# Mutating a nanobody against a pathogenicity locus protein

The target is a pathogenicity locus protein from the Terrabacteria group, possibly a single domain of it.

Target sequence: MKSDLQVIPGIGKNMAQHLINAGYPTVESLKKQDPEEIYLKDCVNMGEKVDRCALYVYRLAVHYANHDGVLPQDKQNWWDWKDN

Starting nanobody, numbered sequentially along the chain: QVKLEESGGGLVQAGGSLRLSCAASGRTDSIYLTGWFRQTPGKERELVAAILRSSDTGHYADSVKGRFTISRDNAKSTVYLQMNSLKPEDTAVYYCAAGEEVMEFSYWGPGTQVTVSS

This is the structural model for those sequences.
């Protein structure tokens, strides 16, 4: 399955595979999704708690998808999404 | 505080079904995450299903997908695990666990034994 997920800041090959395995294979598939649900599904698929930094990346990713790739000026990096 | 108590475990033949219940009491409005874990002797606990208060969508480990369904009844402060097409490999102590944040399981029930005979 080909994926455009890596266009999202902070998503490399490993994180993209996590999202694909969780059922979110494309940027489009992230629209209107809940980042906490995505993170929970990632953790369940892995059988363990994934680093919470993944949750911050997923918050960024969903916003990216919902807003045609536009991120808030003060939240351009995944670490800016630690506090929802 | 939150107290969790599981019920519905027991002995069942392979191919059969059981429904586990996890009744919550105390400050149940603080619960955001509920999950079911299972553990066989000598192994680490395995998260098999989980659900957030904000969603009706359950999440499942690959080993149980299509056979187990997690659901919630908010009026009864109860979460269920419907286990269908049971296999001997599903034999374990099943624990209900809950938390106030995603993937933070702070409250645990005492566990209920599920035994699936061949």

All structures and binding outcomes here are computed, and none has been tested by experiment.

## Round 1: A50M/S55T

If A50M/S55T is made, the nanobody is predicted to bind less well. In the starting binder's CDR2, A50 rests against target L40 and S55 hydrogen-bonds to target E37. Both replacements add bulk and may crowd these contacts, but the variant has no reliable pose to show which matters.

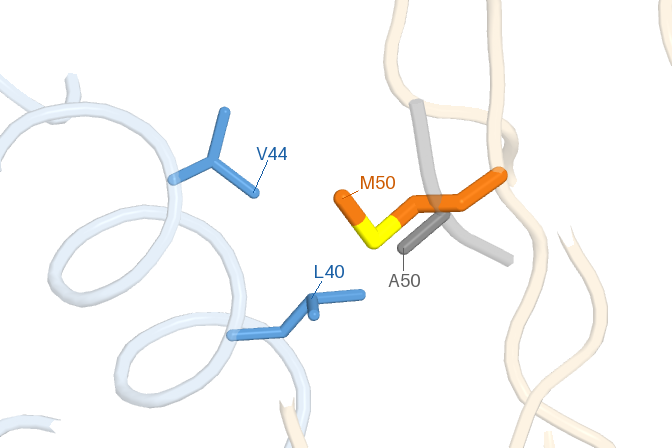
A50M beside target L40 and V44, with the old side chain gray, the new one orange and target residues blue. These views use one predicted model apiece and draw its polar contacts as dashes; the discussion ignores those that don't recur across predictions.

## Round 2: V102L

Set against the starting design, V102L is indistinguishable in predicted binding. Leucine at this CDR3 position lies against target E36 and Y39, as valine does, while binder M103 loses touch with target L40. The extra carbon brings no evident benefit, and valine stays.

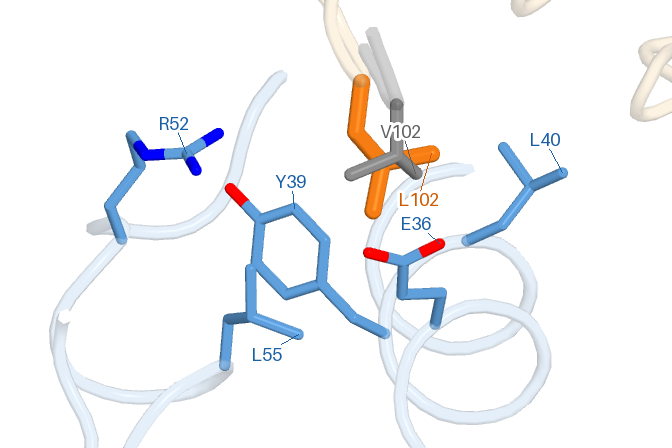
V102L with target E36, Y39, L40, R52 and L55.

## Round 3: F105Y/S106A

For F105Y/S106A, the computed outcome is negative for binding. Neither original CDR3 residue touches the target consistently, and the variant cannot be placed with confidence, so the contacts leave this loss unexplained.

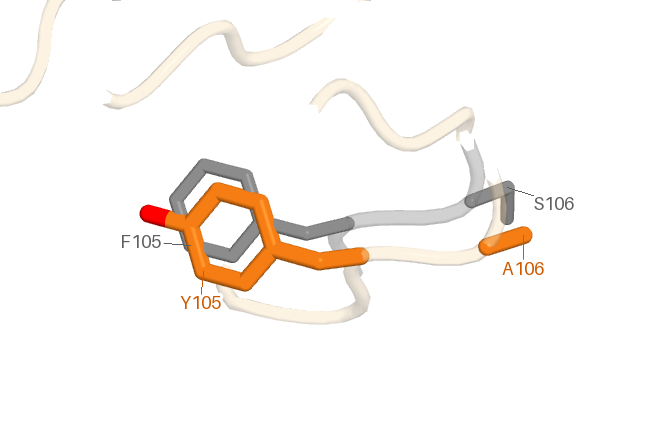
F105Y/S106A, with no target residue near enough to draw.

## Round 4: L52E

Our model suggests that L52E hinders recognition of the target. In CDR2, leucine nestles against target E36, E37 and L40. The variant finds no dependable pose, plausibly because it trades a hydrophobic contact for a negative charge beside two glutamates.

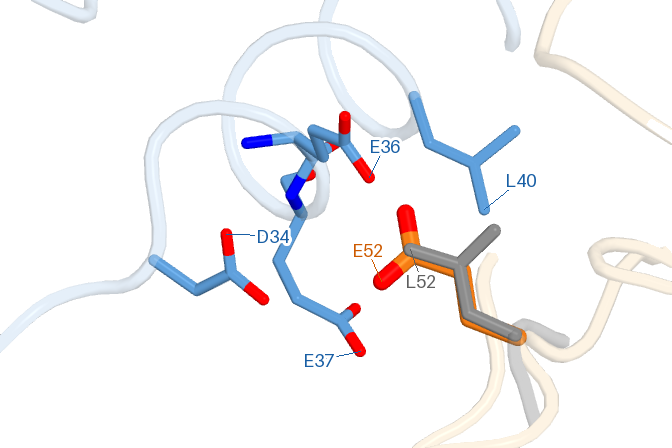
L52E, overlaid on the earlier design's pose, with target D34, E36, E37 and L40.

## Round 5: Y32G/L52I

The likely reading of Y32G/L52I is a loss in predicted affinity. Glycine removes the CDR1 side chain that touches and hydrogen-bonds to target E36, while isoleucine alters the shape presented to target E36, E37 and L40. Either could be responsible, and no trustworthy pose emerges.

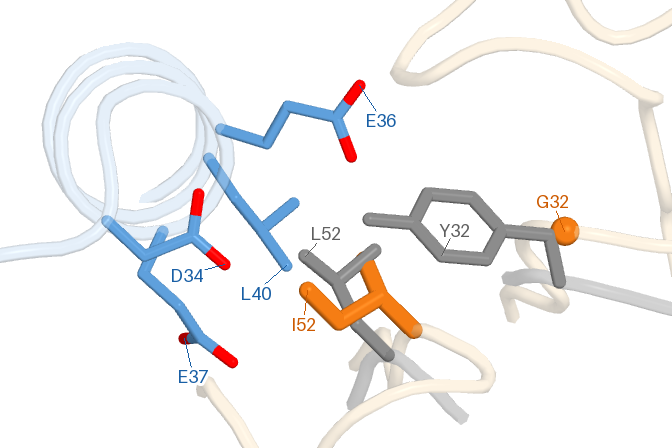
Y32G/L52I with target D34, E36, E37 and L40.

## Round 6: D29S

With D29S, the nanobody is expected to bind about equally well. This CDR1 aspartate has no stable contact to lose, although the variant's uncertain pose leaves the tie in some doubt. The starting sequence remains the best design so far.

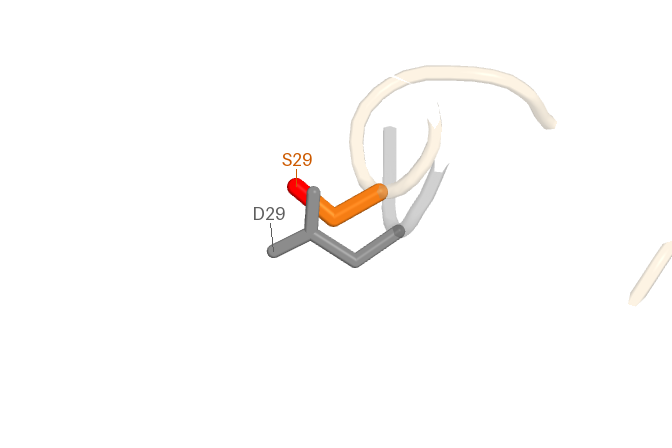
D29S, with no target residue within drawing range.

## Round 7: Y32H/M103F

Compared with the best design so far, Y32H/M103F is far superior in predicted binding. Histidine preserves the hydrogen bond to target E36. Binder M103 touches target Y39, L40, C43 and K49, whereas phenylalanine meets target Y39 and R52.

Binder E104 loses its salt bridge to target K49, but framework L47 now lies against target C43 and G47 and forms a backbone-to-backbone hydrogen bond with the latter. This wider footprint may explain the gain, which cannot be assigned to either mutation alone. Both are carried forward.

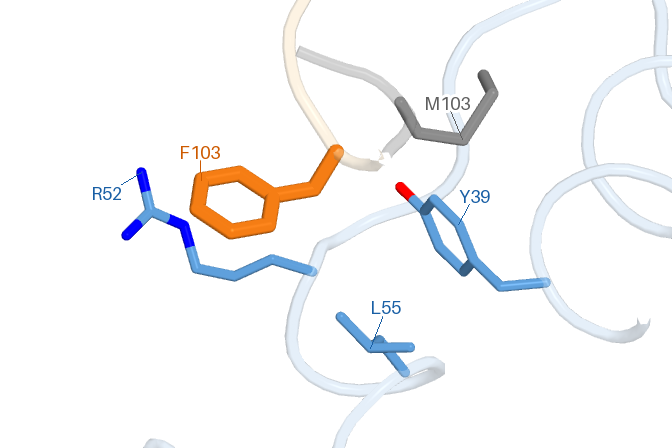
M103F, with the old binder overlaid on the new pose, near target Y39, R52 and L55.

## Round 8: V102A

The calculation for V102A comes out negative for binding. Valine now reaches target E36, Y39 and L55, while alanine reaches only Y39. Binder F103 picks up target L40 and C43, but the framework L47 contacts vanish and binder K65 approaches the like-charged target K41. Valine's bulk may help seat the whole binder.

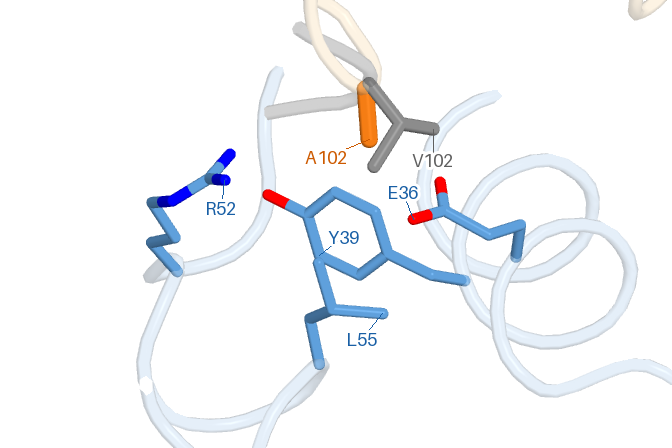
V102A with target E36, Y39, R52 and L55.

## Round 9: H59F

The model suggests that H59F severely hinders recognition. This CDR2 histidine hydrogen-bonds to target E37 and fits against target E37, L40, K41 and V44. Phenylalanine offers a ring without the hydrogen-bonding nitrogens, and no convincing pose results. The site appears to need histidine's combination of size and polarity.

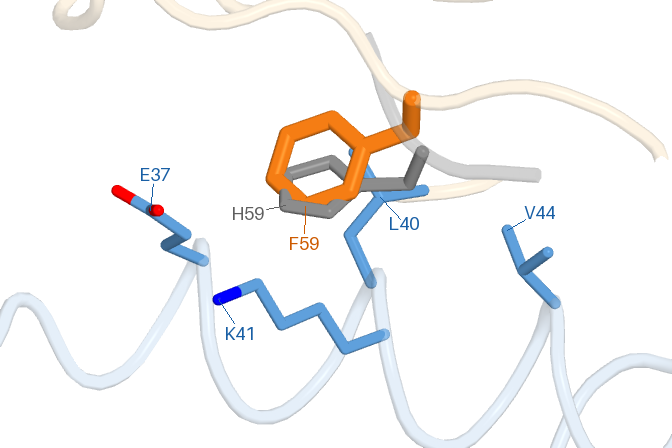
H59F with target E37, L40, K41 and V44.

## Round 10: L33W/V102A

L33W/V102A probably brings a large loss in predicted affinity. In CDR1, leucine sits against target L40, which tryptophan only grazes here. Alanine likewise only brushes target E36 and Y39. Binder E101 gains a salt bridge to target R52, but binder L47 loses its backbone bond and binder H59 leaves target K41. Since V102A is unfavorable alone, tryptophan's share is unclear.

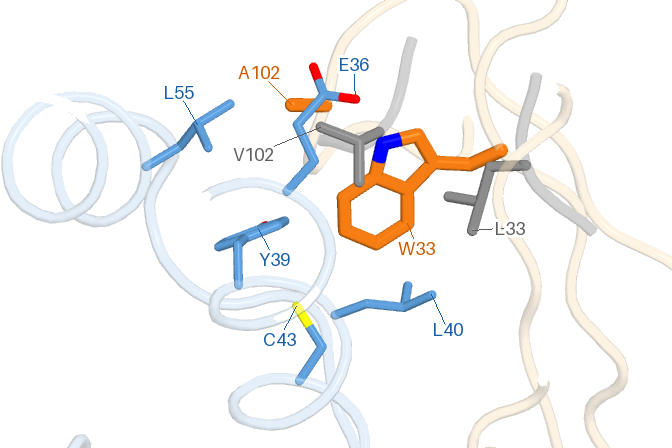
L33W/V102A with target E36, Y39, L40, C43 and L55.

## Round 11: L33W/F103M

If L33W/F103M is introduced, the nanobody is predicted to bind better. With binder V102 present, tryptophan settles against target L40. Methionine exchanges phenylalanine's contacts with target Y39 and R52 for target Y39, L40, C43 and K49, adding a backbone hydrogen bond to K49.

Target R52 gains a salt bridge from binder E101 and a backbone hydrogen bond with binder V102. These additions may outweigh V102's lost contact with target L55 and the approach of binder K65 to target K41. The pair is kept, with the credit undivided.

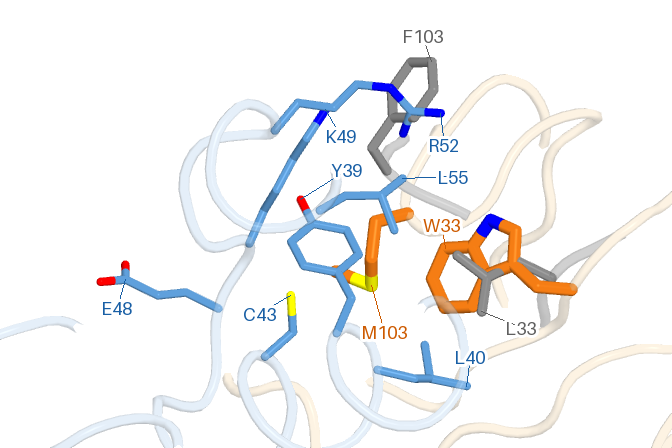
L33W/F103M with target Y39, L40, C43, E48, K49, R52 and L55.

## Round 12: H32Y/V102L

Against this new best design, H32Y/V102L is far inferior in modelled binding. Both replacements preserve their contacts, position 32 with target E36 and position 102 with target E36, Y39 and R52. However, binder W33 loses target L40 and binder L52 loses target E36, suggesting that the larger side chains displace their neighbors. The earlier neutrality of V102L casts suspicion on tyrosine, though the background has changed.

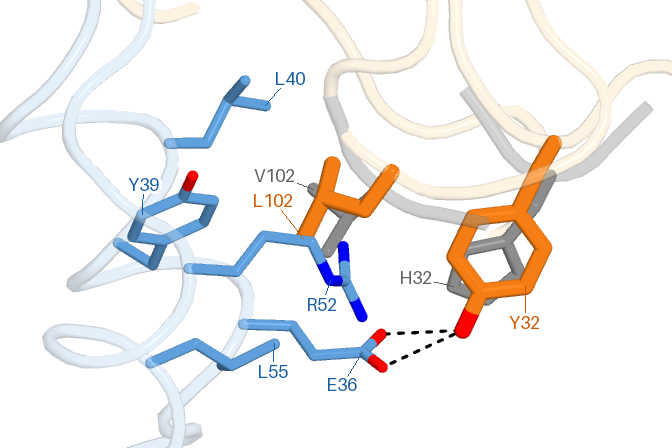
H32Y/V102L with target E36, Y39, L40, R52 and L55.

## Round 13: A50Q

The computed effect of A50Q is strongly negative for binding. Alanine's methyl group meets target L40, and the glutamine variant has no credible pose. As with methionine at this position, there may be too little room, and glutamine also brings a polar amide to a hydrophobic contact.

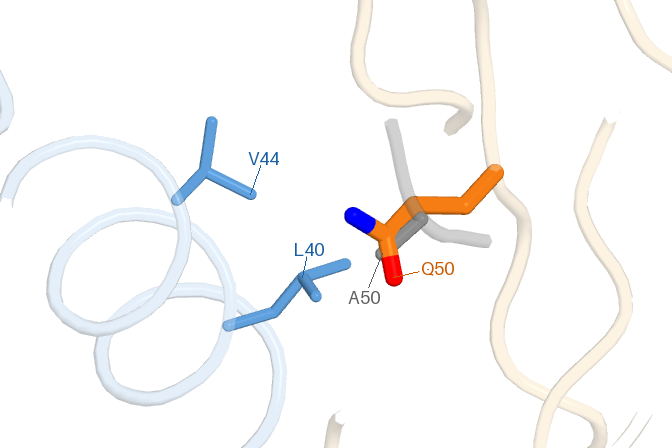
A50Q with target L40 and V44.

## Round 14: F105L

Our model suggests that F105L enhances recognition of the target. By now this CDR3 phenylalanine leans on target K49, whereas leucine hardly reaches it. The contacts do not explain the gain, though a smaller side chain might let the loop settle more easily. F105L is carried forward.

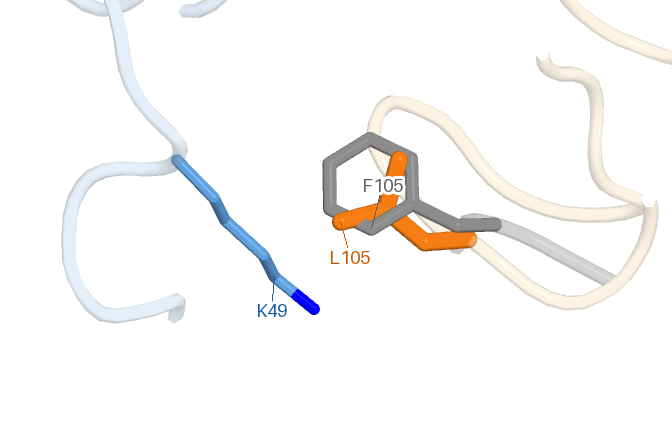
F105L beside target K49.

## Round 15: H59W/M103V

The reading of H59W/M103V is a probable steep fall in predicted affinity. Tryptophan retains only target K41 among histidine's partners, and neither it nor binder S55 hydrogen-bonds to target E37. Valine touches target Y39, R52 and L55 and bonds to K49 through the backbone, but gives up target L40 and C43. The salt bridge from binder E101 also disappears, so both CDR2 and CDR3 seem to suffer.

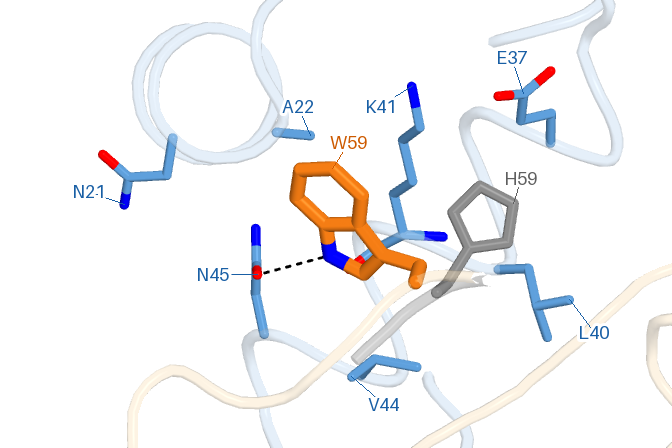
H59W with target N21, A22, E37, L40, K41, V44 and N45.

## Round 16: A50S/L105M

If A50S/L105M is made, binding is expected to be much weaker. Serine adds a hydroxyl where alanine meets target L40, and methionine replaces a leucine that only skims target K49. Poor tolerance at binder position 50 would fit the earlier rounds, but the variant has no reliable pose and neither mutation is tested alone.

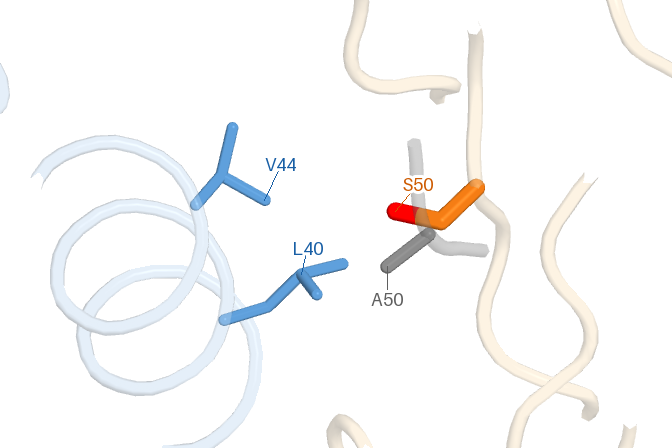
A50S with target L40 and V44.

## Round 17: H59Y/M103Y

Set beside the best design so far, H59Y/M103Y proves far inferior in predicted binding. The pose shifts, and both positions leave their partners around target L40. Binder Y59 touches target W79 and hydrogen-bonds to its backbone, while binder Y103 meets target M15, H18, V50 and A54, hydrogen-bonding to H18. Binder W33 loses target L40 and binder L52 loses target E37. The new contacts apparently cannot make up for the old.

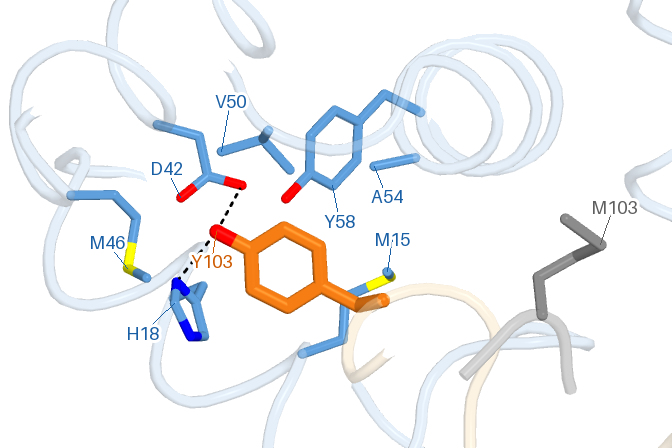
M103Y, with the old binder overlaid on the new pose, near target M15, H18, D42, M46, V50, A54 and Y58.

## Round 18: I51A/L52F

For I51A/L52F, the computed result is sharply negative for binding. In CDR2, I51 only grazes target L40, while L52 fits against target E36, E37 and L40. The variant's pose is unresolved. A rigid ring may fit poorly in leucine's place, or trimming I51 may unsettle the loop.

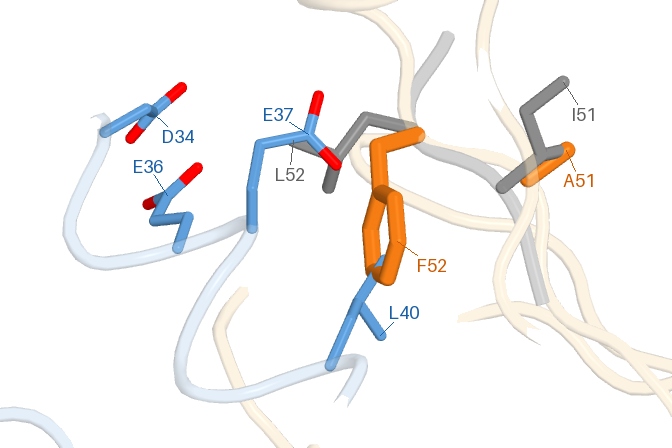
I51A/L52F, overlaid on the earlier design's pose, with target D34, E36, E37 and L40.

## Round 19: L52W/V102F

The model suggests that L52W/V102F greatly hinders recognition. Binder L52 and V102 both touch target E36, with the former also meeting target L40 and the latter target Y39. Two large rings could overfill this region, although no well-defined pose is available to confirm it.

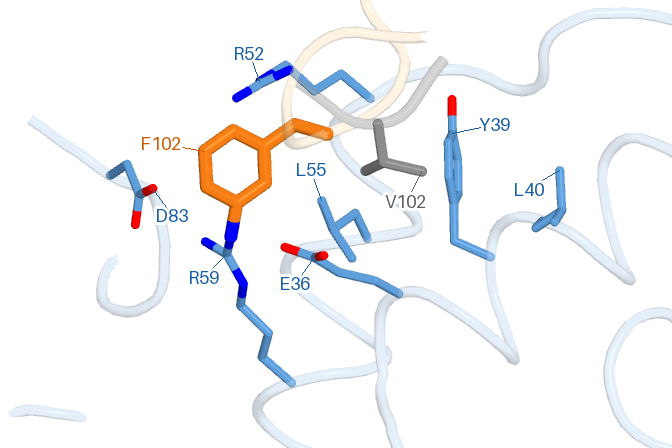
V102F with target E36, Y39, L40, R52, L55, R59 and D83.

## What the target asks of a binder

The best design overall comes from round 14 and differs from the start by Y32H/L33W/F105L. It is predicted to bind far better, with a confidently modelled interface.

Final sequence: QVKLEESGGGLVQAGGSLRLSCAASGRTDSIHWTGWFRQTPGKERELVAAILRSSDTGHYADSVKGRFTISRDNAKSTVYLQMNSLKPEDTAVYYCAAGEEVMELSYWGPGTQVTVSS

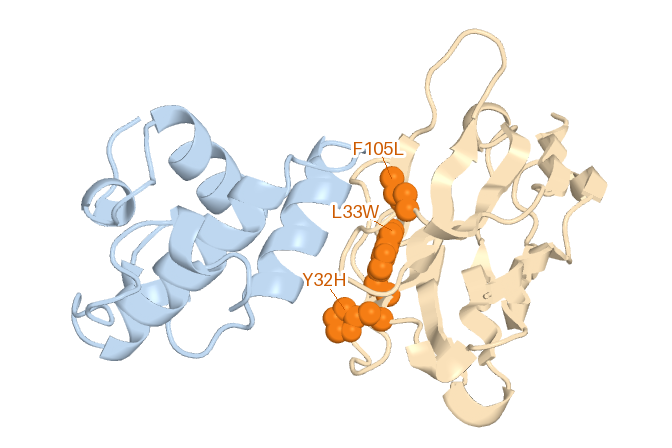
The final complex, with the target pale blue, the binder pale orange and side chains that differ from the start as orange spheres.

The predictions favor close hydrophobic packing around target L40, supplied by binder W33, A50, L52, H59 and M103. Position 50 does best with small, nonpolar alanine and position 52 with leucine. A medium aliphatic side chain suits position 102, against target Y39. At 103, flexible methionine spans target Y39, L40, C43 and K49, although phenylalanine also appears in an improved design.

Around this core, the models favor hydrogen-bonding side chains facing the target's acids: binder H32 for target E36, and binder S55 and H59 for target E37. Binder E101 pairs with target R52, and framework L47 makes a backbone bond to target G47. At the edge, leucine is preferred to phenylalanine at binder position 105. Two like-charge approaches remain untested, binder E44 near target E48 and binder K65 near target K41.

The predictions argue against enlarging binder A50, placing an acid at 52, swapping H59 for a larger aromatic ring or shrinking V102 to alanine. Extra bulk appears to suit this target only where the neighboring contacts survive it.